# Shaping a nanobody against a YdhG-like protein

The target is a bacterial YdhG-like domain-containing protein. Its binding site is formed mainly by strands and loops, where aromatic side chains lie alongside basic ones.

Target sequence: MTAAATPSASGSSASTASSTPPDIDAYIAGRPAEVRELLQQLRERIHAAVPDAGETIKYGMPTFELPNGYRMYFAAWAKHVGIYPVPRGGDDVEAALAEYRHAKDTVRFPLREPIPWELVDRIALLLAARRKS

Starting nanobody: QVQLQESGGGLVQAGGSLRLSCAASGTISTFLFAGWYRQAPGKERELVAGIFFPYYTNYADSVKSRFTISRDNAKNTVYLQMNSLKPEDTAVYYCAADLYGSGATDYWGQGTQVTVSS

The predicted pose of the binder on its target:
Amino acid sequence: MTAAATPSASGSSASTASSTPPDIDAYIAGRPAEVRELLQQLRERIHAAVPDAGETIKYGMPTFELPNGYRMYFAAWAKHVGIYPVPRGGDDVEAALAEYRHAKDTVRFPLREPIPWELVDRIALLLAARRKS
Amino acid sequence: QVQLQESGGGLVQAGGSLRLSCAASGTISTFLFAGWYRQAPGKERELVAGIFFPYYTNYADSVKSRFTISRDNAKNTVYLQMNSLKPEDTAVYYCAADLYGSGATDYWGQGTQVTVSS
């Protein structure tokens, strides 16, 4: 007969190391209160525009997984919401995007101004229409 | 074809510093997003630091103010400066990147071991 001695169950969980939000809900909850509704609206607009879009977190950012295999990221910063990437579209959509475009394939919407929601829809559709080479 | 190669890991005493490097190689590589992740034994892989175009950064709370992520676009390299290292920073550190803003493929390095002795 063998005596089993297992007294060292050190259940000290120091697993507070993960600070990456596990999902978009957690990301939004971690933002300043004044932008949470806006971010939820952005999230809902993307899903309305691309109903089959999935959700995940990449690089600490809200990430949509589009049916064509591309990803769409968004993030809230101190003074703007960024959407990445935003490829070039036709002349009319580019005219509408012009004041919001920044460095290569990035779009910024200032938090001090109303979000142009119809333009957000067009961005989502533009991304969902991309073909992989 | 793009490959990520980490370097700079090793053994260091608590309170010490290390600088990790992640170099992208291949025909054309432009980091849209890059990050350092780490995984300690028995734990899930976690984001440590991320860097986004154009120079926005994000840090895990446990490393904030001690670690700095940066990038050198001319060298296609991302760095993680780790100061005031603690034994709980011991892990394999992985570089990950989204290149060209494709959003379709994550590239990962092979990992580099960081061991912080007390």
């Amino acid at each position: 007969m063998t005596a089993a001695a297992t007294p060292s169950a050190s259940g000290s969980s120091a697993s507070t190391a993960s600070s990456t939000p596990p999902d978009i809900d957690a990301y939004i909850a971690g933002r300043p209160a004044e932008v949470r509704e806006l971010l939820q609206q952005l999230r809902e607009r993307i899903h309305a525009a691309v109903p089959d879009a999935g959700e995940t977190i990449k690089y600490g950012m809200p990430t949509f997984e589009l049916p064509n295999g591309y990803r769409m990221y968004f993030a809230a910063w101190a003074k703007h919401v960024g959407i990445y990437p935003v490829p070039r579209g036709g002349d009319d959509v580019e005219a509408a995007l012009a004041e919001y475009r920044h460095a290569k394939d990035t779009v910024r919407f200032p938090l001090r101004e109303p979000i142009p929601w119809e333009l957000v829809d067009r961005i989502a559709l533009l991304l969902a229409a991309r073909r992989k080479s | 074809q793009v490959q990520l190669q980490e370097s700079g890991g090793g053994l260091v005493q608590a309170g010490g510093s290390l600088r990790l490097s992640c170099a992208a190689s291949g025909t054309i590589s432009t980091f849209l997003f890059a990050g350092w992740y780490r995984q300690a034994p028995g734990k899930e892989r976690e984001l440590v630091a991320g860097i986004f175009f154009p120079y926005y950064t994000n840090y895990a709370d446990s490393v904030k103010s001690r670690f700095t992520i940066s990038r050198d676009n001319a060298k296609n390299t991302v760095y993680l400066q780790m100061n005031s290292l603690k034994p709980e920073d011991t892990a394999v550190y992985y570089c990950a990147a989204d290149l060209y803003g494709s959003g379709a493929t994550d590239y990962w390095g092979q990992g580099t071991q960081v061991t912080v002795s007390s």

Residues are numbered sequentially along each chain, not by an antibody scheme. All structures here are computed rather than measured, as is every verdict on whether a swap strengthens, weakens or maintains binding.

At the start, the binder's Phe33 in CDR1 and Phe52 in CDR2 rest against target Tyr59 and Met61. Binder Tyr56 meets target Trp77, His80 and Arg108, while Asp98 and Asp106 in CDR3 supply polar contacts. Each design is made from the best one so far, called the parent, and compared with it.

## 1. G35W and Y56F

With G35W in CDR1 and Y56F in CDR2, computed binding goes down sharply. In the parent, Gly35 grazes target Tyr59, and Tyr56 hydrogen-bonds to target His80. Tryptophan may crowd the first site, and phenylalanine lacks the hydroxyl for the second. The variant has no reliable pose, so both explanations are inferences.

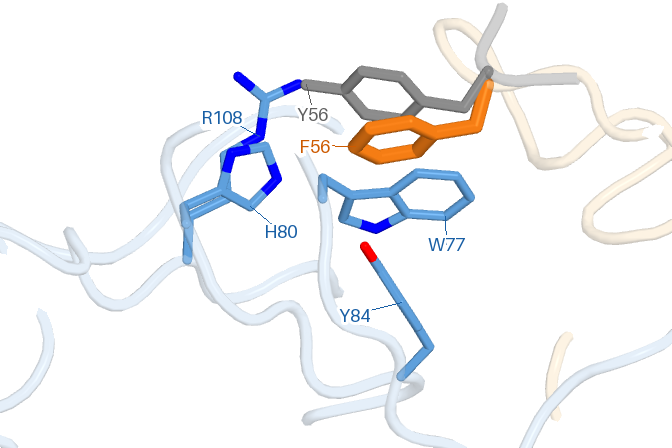
Y56F laid onto the parent's pose, with the old side chain gray, the new one orange, and target Trp77, His80, Tyr84 and Arg108 blue. In every panel, a dashed line is a polar contact in that particular model; the text goes by what most predictions agree on, which may be fewer bonds.

## 2. Y56S and Y59F

The CDR2 swaps Y56S and Y59F give a design that ranks lower. Binder Ser56 still touches target Trp77 but no longer reaches His80 or Arg108. The binder's own Tyr59 only brushes target Ser19, and its replacement finds no lasting partner. The pose shifts, and binder Asp106 loses its salt bridge to target Arg71. Lost polar contacts plausibly contribute to the decline.

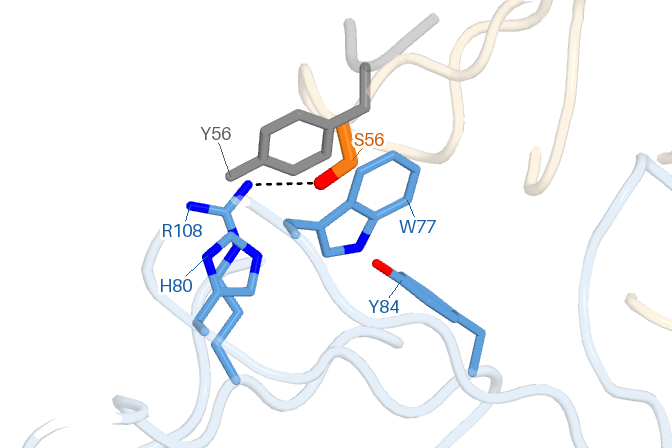
Y56S beside target Trp77, His80, Tyr84 and Arg108.

## 3. A104D and D106R

Combining A104D and D106R in CDR3 is computed to be highly unfavorable. The parent's Ala104 makes only glancing contacts, but its Asp106 forms salt bridges with target Lys58 and Arg71 and a hydrogen bond with target Tyr59. Arginine would put positive charge beside positive charge, a likely reason the variant cannot be placed with confidence.

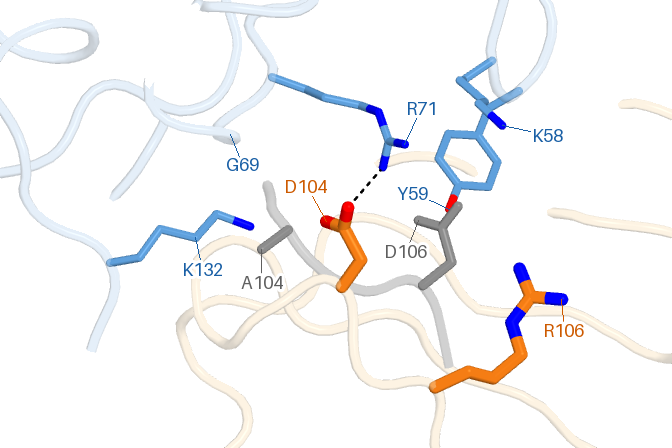
A104D and D106R with target Lys58, Tyr59, Gly69, Arg71 and Lys132.

## 4. G35W and Y56I

When G35W is paired with Y56I, predicted affinity decreases greatly. No dependable pose emerges. Isoleucine at binder position 56 offers neither the ring that lies against target Trp77 nor a hydrogen bond to His80. This design shares G35W with design 1, which casts suspicion on bulk at position 35 without isolating it.

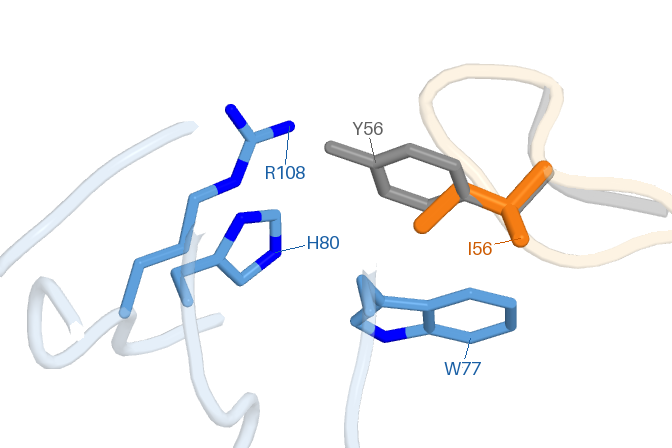
Y56I laid onto the parent's pose near target Trp77, His80 and Arg108.

## 5. G35Y and A96W

G35Y in CDR1 and A96W in CDR3 make the modelled interaction much weaker. Both original residues are tiny and lightly touch target Tyr59. Large rings may take up the room that this tyrosine needs, although the new pose is too uncertain to show it.

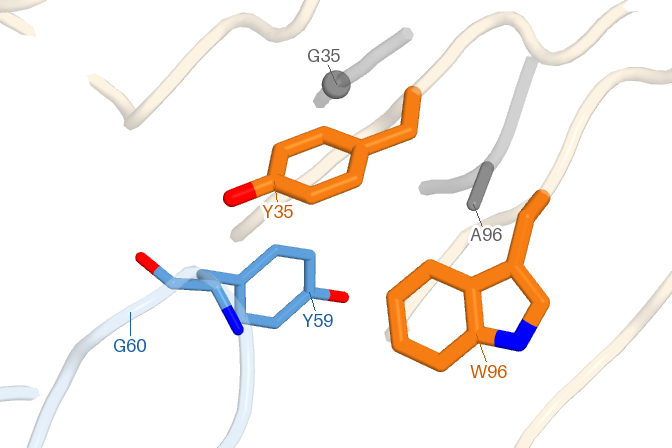
G35Y and A96W around target Tyr59 and Gly60.

## 6. Y56Q and D98W

A design carrying Y56Q in CDR2 and D98W in CDR3 ranks far lower. The parent's Asp98 sits against target Tyr59, bonds to it through the backbone, and hydrogen-bonds to target Tyr73. Tryptophan may be too large for this arrangement, while glutamine gives up the aromatic ring beside target Trp77. Without a trustworthy pose, the cause stays open.

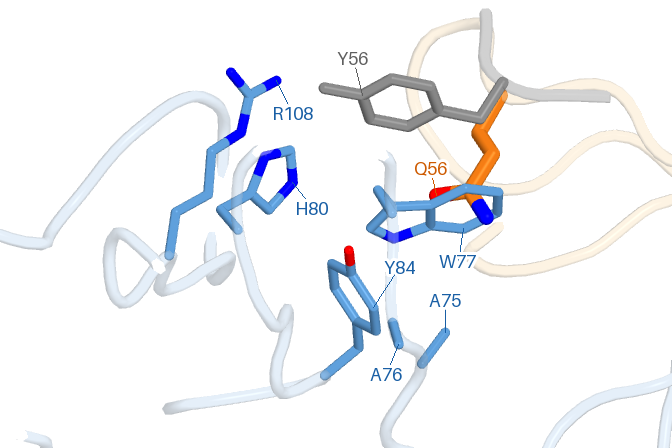
Y56Q laid onto the parent's pose, with nearby target residues including Trp77, His80, Tyr84 and Arg108.

## 7. P54A and A97D

After P54A in CDR2 and A97D in CDR3, computed binding drops steeply. In the parent, Pro54 skims target Arg108 and the Ala97 backbone hydrogen-bonds to target Tyr59. The variant's placement is uncertain. Aspartate might bury an unpaired charge, and removing proline might loosen CDR2. The starting nanobody remains the parent.

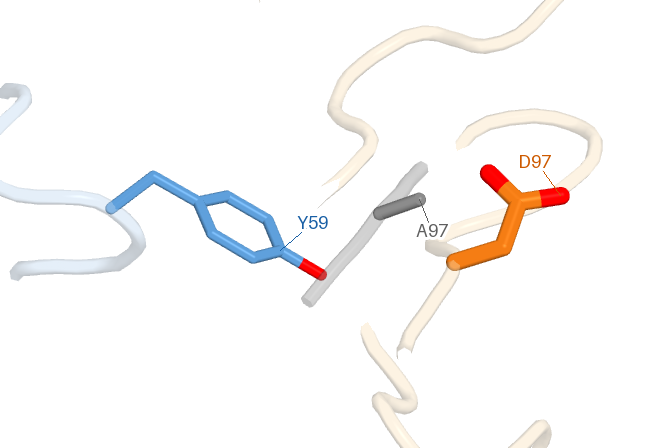
A97D next to target Tyr59.

## 8. F53G and Y56D

With F53G and Y56D in CDR2, predicted affinity increases greatly. Binder Asp56 keeps the contact with target Trp77 and the hydrogen bond to His80, and adds a hydrogen bond to Tyr84 and a salt bridge to Arg108. A carboxylate appears well suited to this cluster of donors and positive charge.

Binder Gly53 gives up the packing against target Ala103, but the pose shifts and binder Pro54 takes over that contact. Binder Leu32 gains target Pro85, and Phe52 replaces Phe33 against target Tyr84. The swaps cannot be credited separately, and both are carried forward.

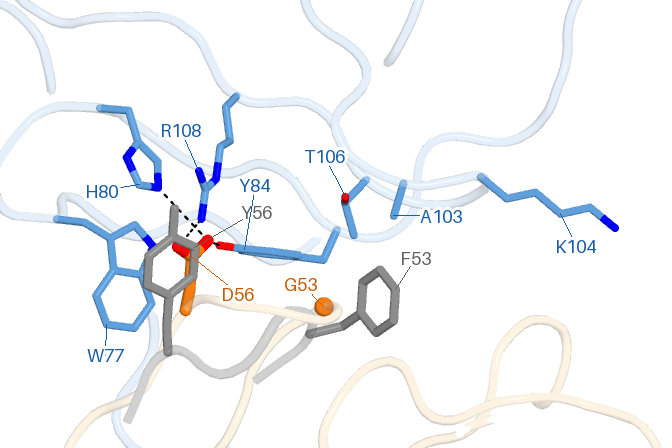
Y56D and F53G among target Trp77, His80, Tyr84, Ala103, Thr106 and Arg108.

## 9. D56S and G103S

D56S in CDR2 and G103S in CDR3 leave the modelled interaction far weaker than the new parent's. In a shifted pose, binder Ser56 retains target Trp77 but loses the bonds to His80, Tyr84 and Arg108. Binder position 103 makes only faint contact before and after, so losing the carboxylate is the likelier cause.

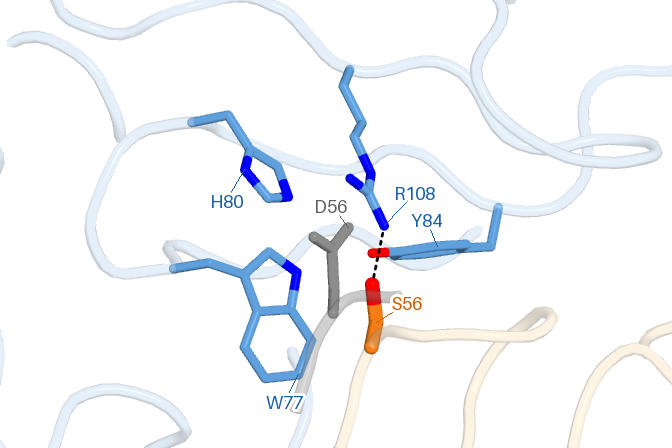
D56S facing target Trp77, His80, Tyr84 and Arg108.

## 10. Y55D and D98E

Computed binding goes up with Y55D in CDR2 and D98E in CDR3. Binder Tyr55 hardly reaches target His102 and Arg108, whereas Asp55 hydrogen-bonds to the first and forms a salt bridge with the second. Neighboring Pro54 also settles against target His102.

Binder Glu98 hydrogen-bonds to both target Tyr59 and Tyr73, though this model lacks the salt bridge that Asp98 makes to target Arg71 in the parent. The added acid near Arg108 may explain the gain, but neither swap is tested alone. Both enter the parent.

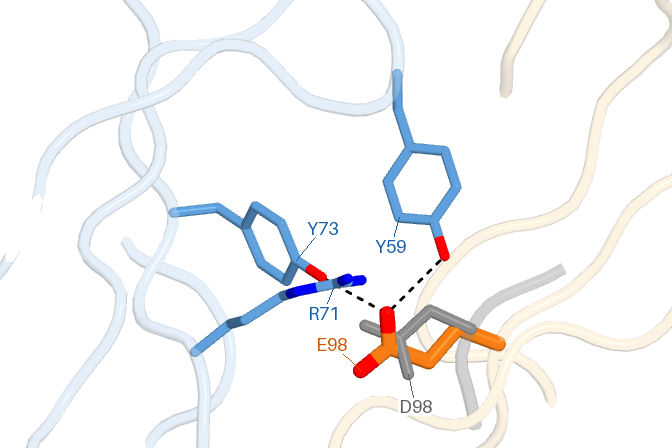
D98E with target Tyr59, Arg71 and Tyr73.

## 11. L32A and D106V

L32A in CDR1 together with D106V in CDR3 is computed to be strongly unfavorable. Binder Leu32 nestles against target Tyr73, Tyr84 and Pro85, and alanine holds none of them. Binder Val106 loses the salt bridges to target Lys58 and Arg71 and the hydrogen bond to Tyr59. Either the hydrophobic or the electrostatic loss could dominate.

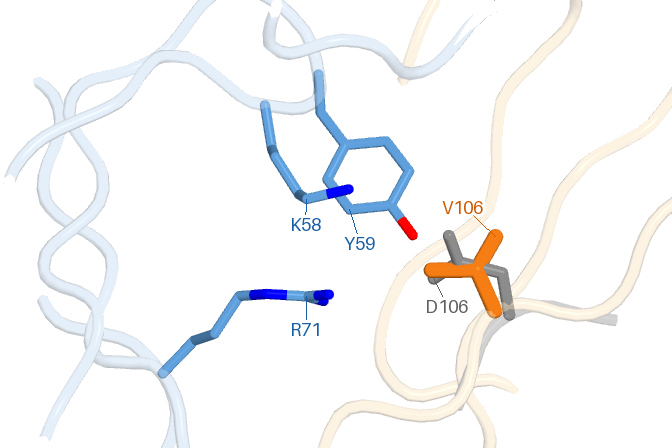
D106V near target Lys58, Tyr59 and Arg71.

## 12. D55N and A104S

With D55N in CDR2 and A104S in CDR3, predicted affinity stays about the same. Binder Asn55 trades the salt bridge to target Arg108 for a hydrogen bond and loses the bond to His102. Binder Ser104 adds contact with target Tyr70 and hydrogen bonds with Arg71, while the Gly103 backbone bonds to target Lys132. Gains may offset losses, and the parent is kept.

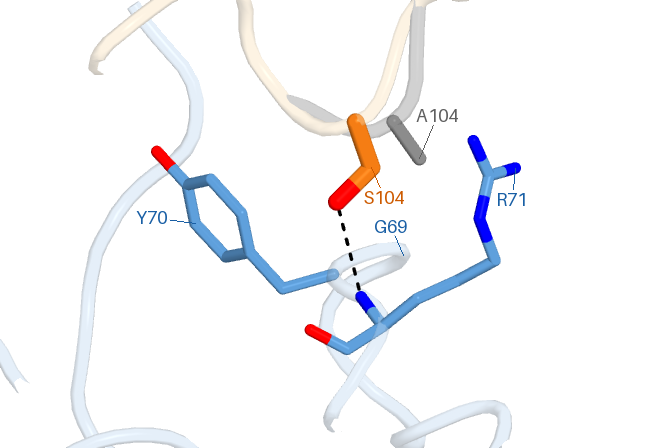
A104S alongside target Gly69, Tyr70 and Arg71.

## 13. F52V and G101F

F52V in CDR2 and G101F in CDR3 make the modelled interaction stronger. Binder Val52 lets go of target Tyr59 but keeps Met61, Trp77 and Tyr84. Where Gly101 merely brushes target Arg130, Phe101 spreads across target Tyr70, Pro85, Pro87, Asp105 and Arg130, and the tyrosine and prolines are natural partners for a ring.

The pose shifts, joining the backbones of binder Ala104 and target Gly69 by a hydrogen bond. The benefit could come from the new packing, the repositioning or both. The two swaps are carried forward.

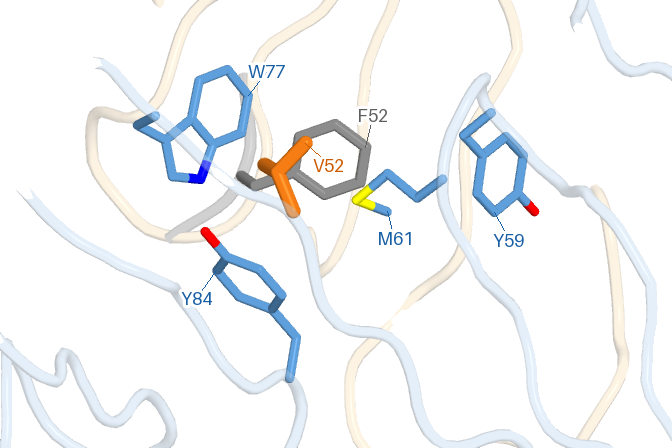
F52V amid target Tyr59, Met61, Trp77 and Tyr84.

## 14. F101S and G103P

The CDR3 swaps F101S and G103P leave computed binding essentially unchanged. Binder Ser101 loses all the ring's packing, and the backbone bond to target Gly69 disappears, while binder Pro103 comes to rest on target Tyr70. Proline may compensate, or Phe101 may matter less than its contacts suggest. The contacts alone do not explain the tie, and the parent stays.

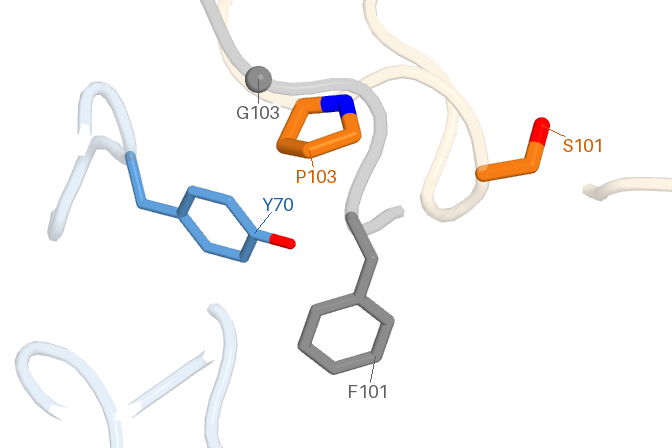
F101S and G103P near target Tyr70, with the parent laid onto the new pose.

## 15. F33Y and F101S

Pairing F33Y in CDR1 with F101S produces a design that ranks lower. Binder Tyr33 lies against target Tyr59 as Phe33 does, but binder Glu98 loses its hydrogen bond to that tyrosine. Ser101 again sheds the ring's contacts, now without Pro103 to cover target Tyr70. That loss, the added hydroxyl at position 33, or both may be responsible.

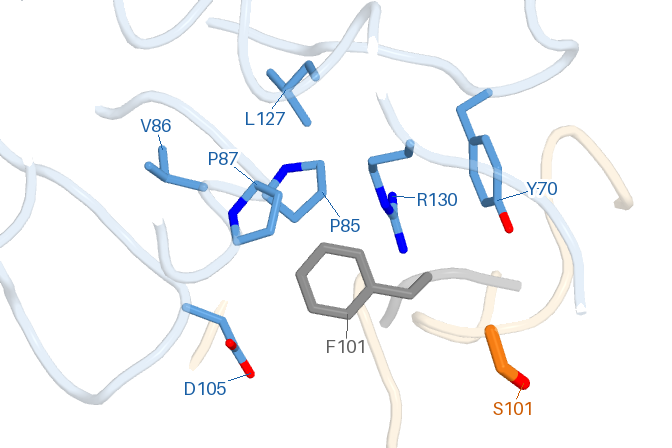
F101S with nearby target residues including Tyr70, Pro85, Pro87, Asp105 and Arg130.

## 16. F33L and D106Y

With F33L in CDR1 and D106Y in CDR3, predicted affinity decreases sharply. Binder Leu33 keeps target Tyr59 and adds Tyr73. Binder Tyr106 also leans on target Tyr59 but cannot form the salt bridges to Lys58 and Arg71. As the pose shifts, binder Glu98 loses target Tyr59 and the salt bridge to Arg71 that it has in this parent. The extra packing apparently cannot replace the charged network.

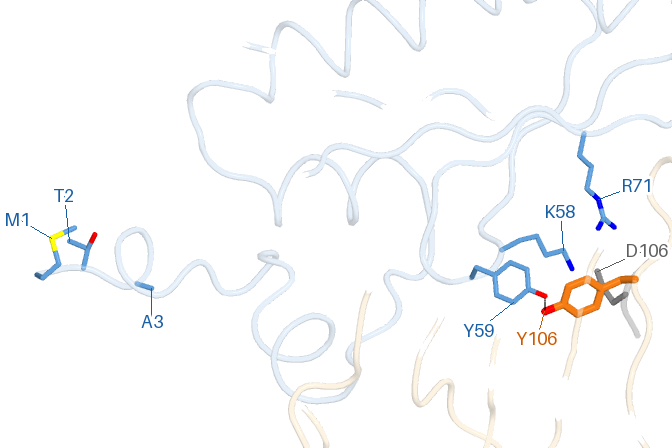
D106Y with nearby target residues including Lys58, Tyr59 and Arg71.

## What the target wants

The best design is design 13, which ranks far above the start and has a confidently predicted interface. It carries F52V, F53G, Y55D, Y56D, D98E and G101F.

Final sequence: QVQLQESGGGLVQAGGSLRLSCAASGTISTFLFAGWYRQAPGKERELVAGIVGPDDTNYADSVKSRFTISRDNAKNTVYLQMNSLKPEDTAVYYCAAELYFSGATDYWGQGTQVTVSS

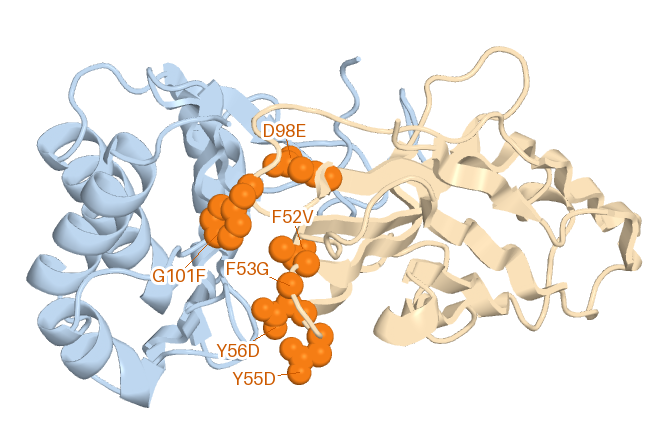
The whole final complex, with the target pale blue, the binder pale orange, and side chains that differ from the start as orange spheres.

The predictions favor acidic side chains facing two basic patches. In CDR2, Asp55 and Asp56 engage target Arg108 and nearby hydrogen-bond donors, although asparagine is tolerated at 55 alongside Ser104. In CDR3, Asp106 pairs with target Lys58 and Arg71, while Glu98 links target Arg71, Tyr59 and Tyr73.

Around these charges, the favored binder offers hydrophobic packing: Leu32 against target Tyr73, Tyr84 and Pro85, Phe33 against target Tyr59, and Val52 against target Met61, Trp77 and Tyr84. Target Tyr70 can be covered by binder Phe101, or about equally well by Pro103 when position 101 is serine.

The predictions disfavor designs that remove the acid at binder position 56 or 106, trim Leu32, or put large rings at 35, 96 or 98 or a charge at 97, close to target Tyr59. Because every swap comes with a partner, these preferences are inferences, best supported at positions 56 and 106, where several designs and their contacts agree.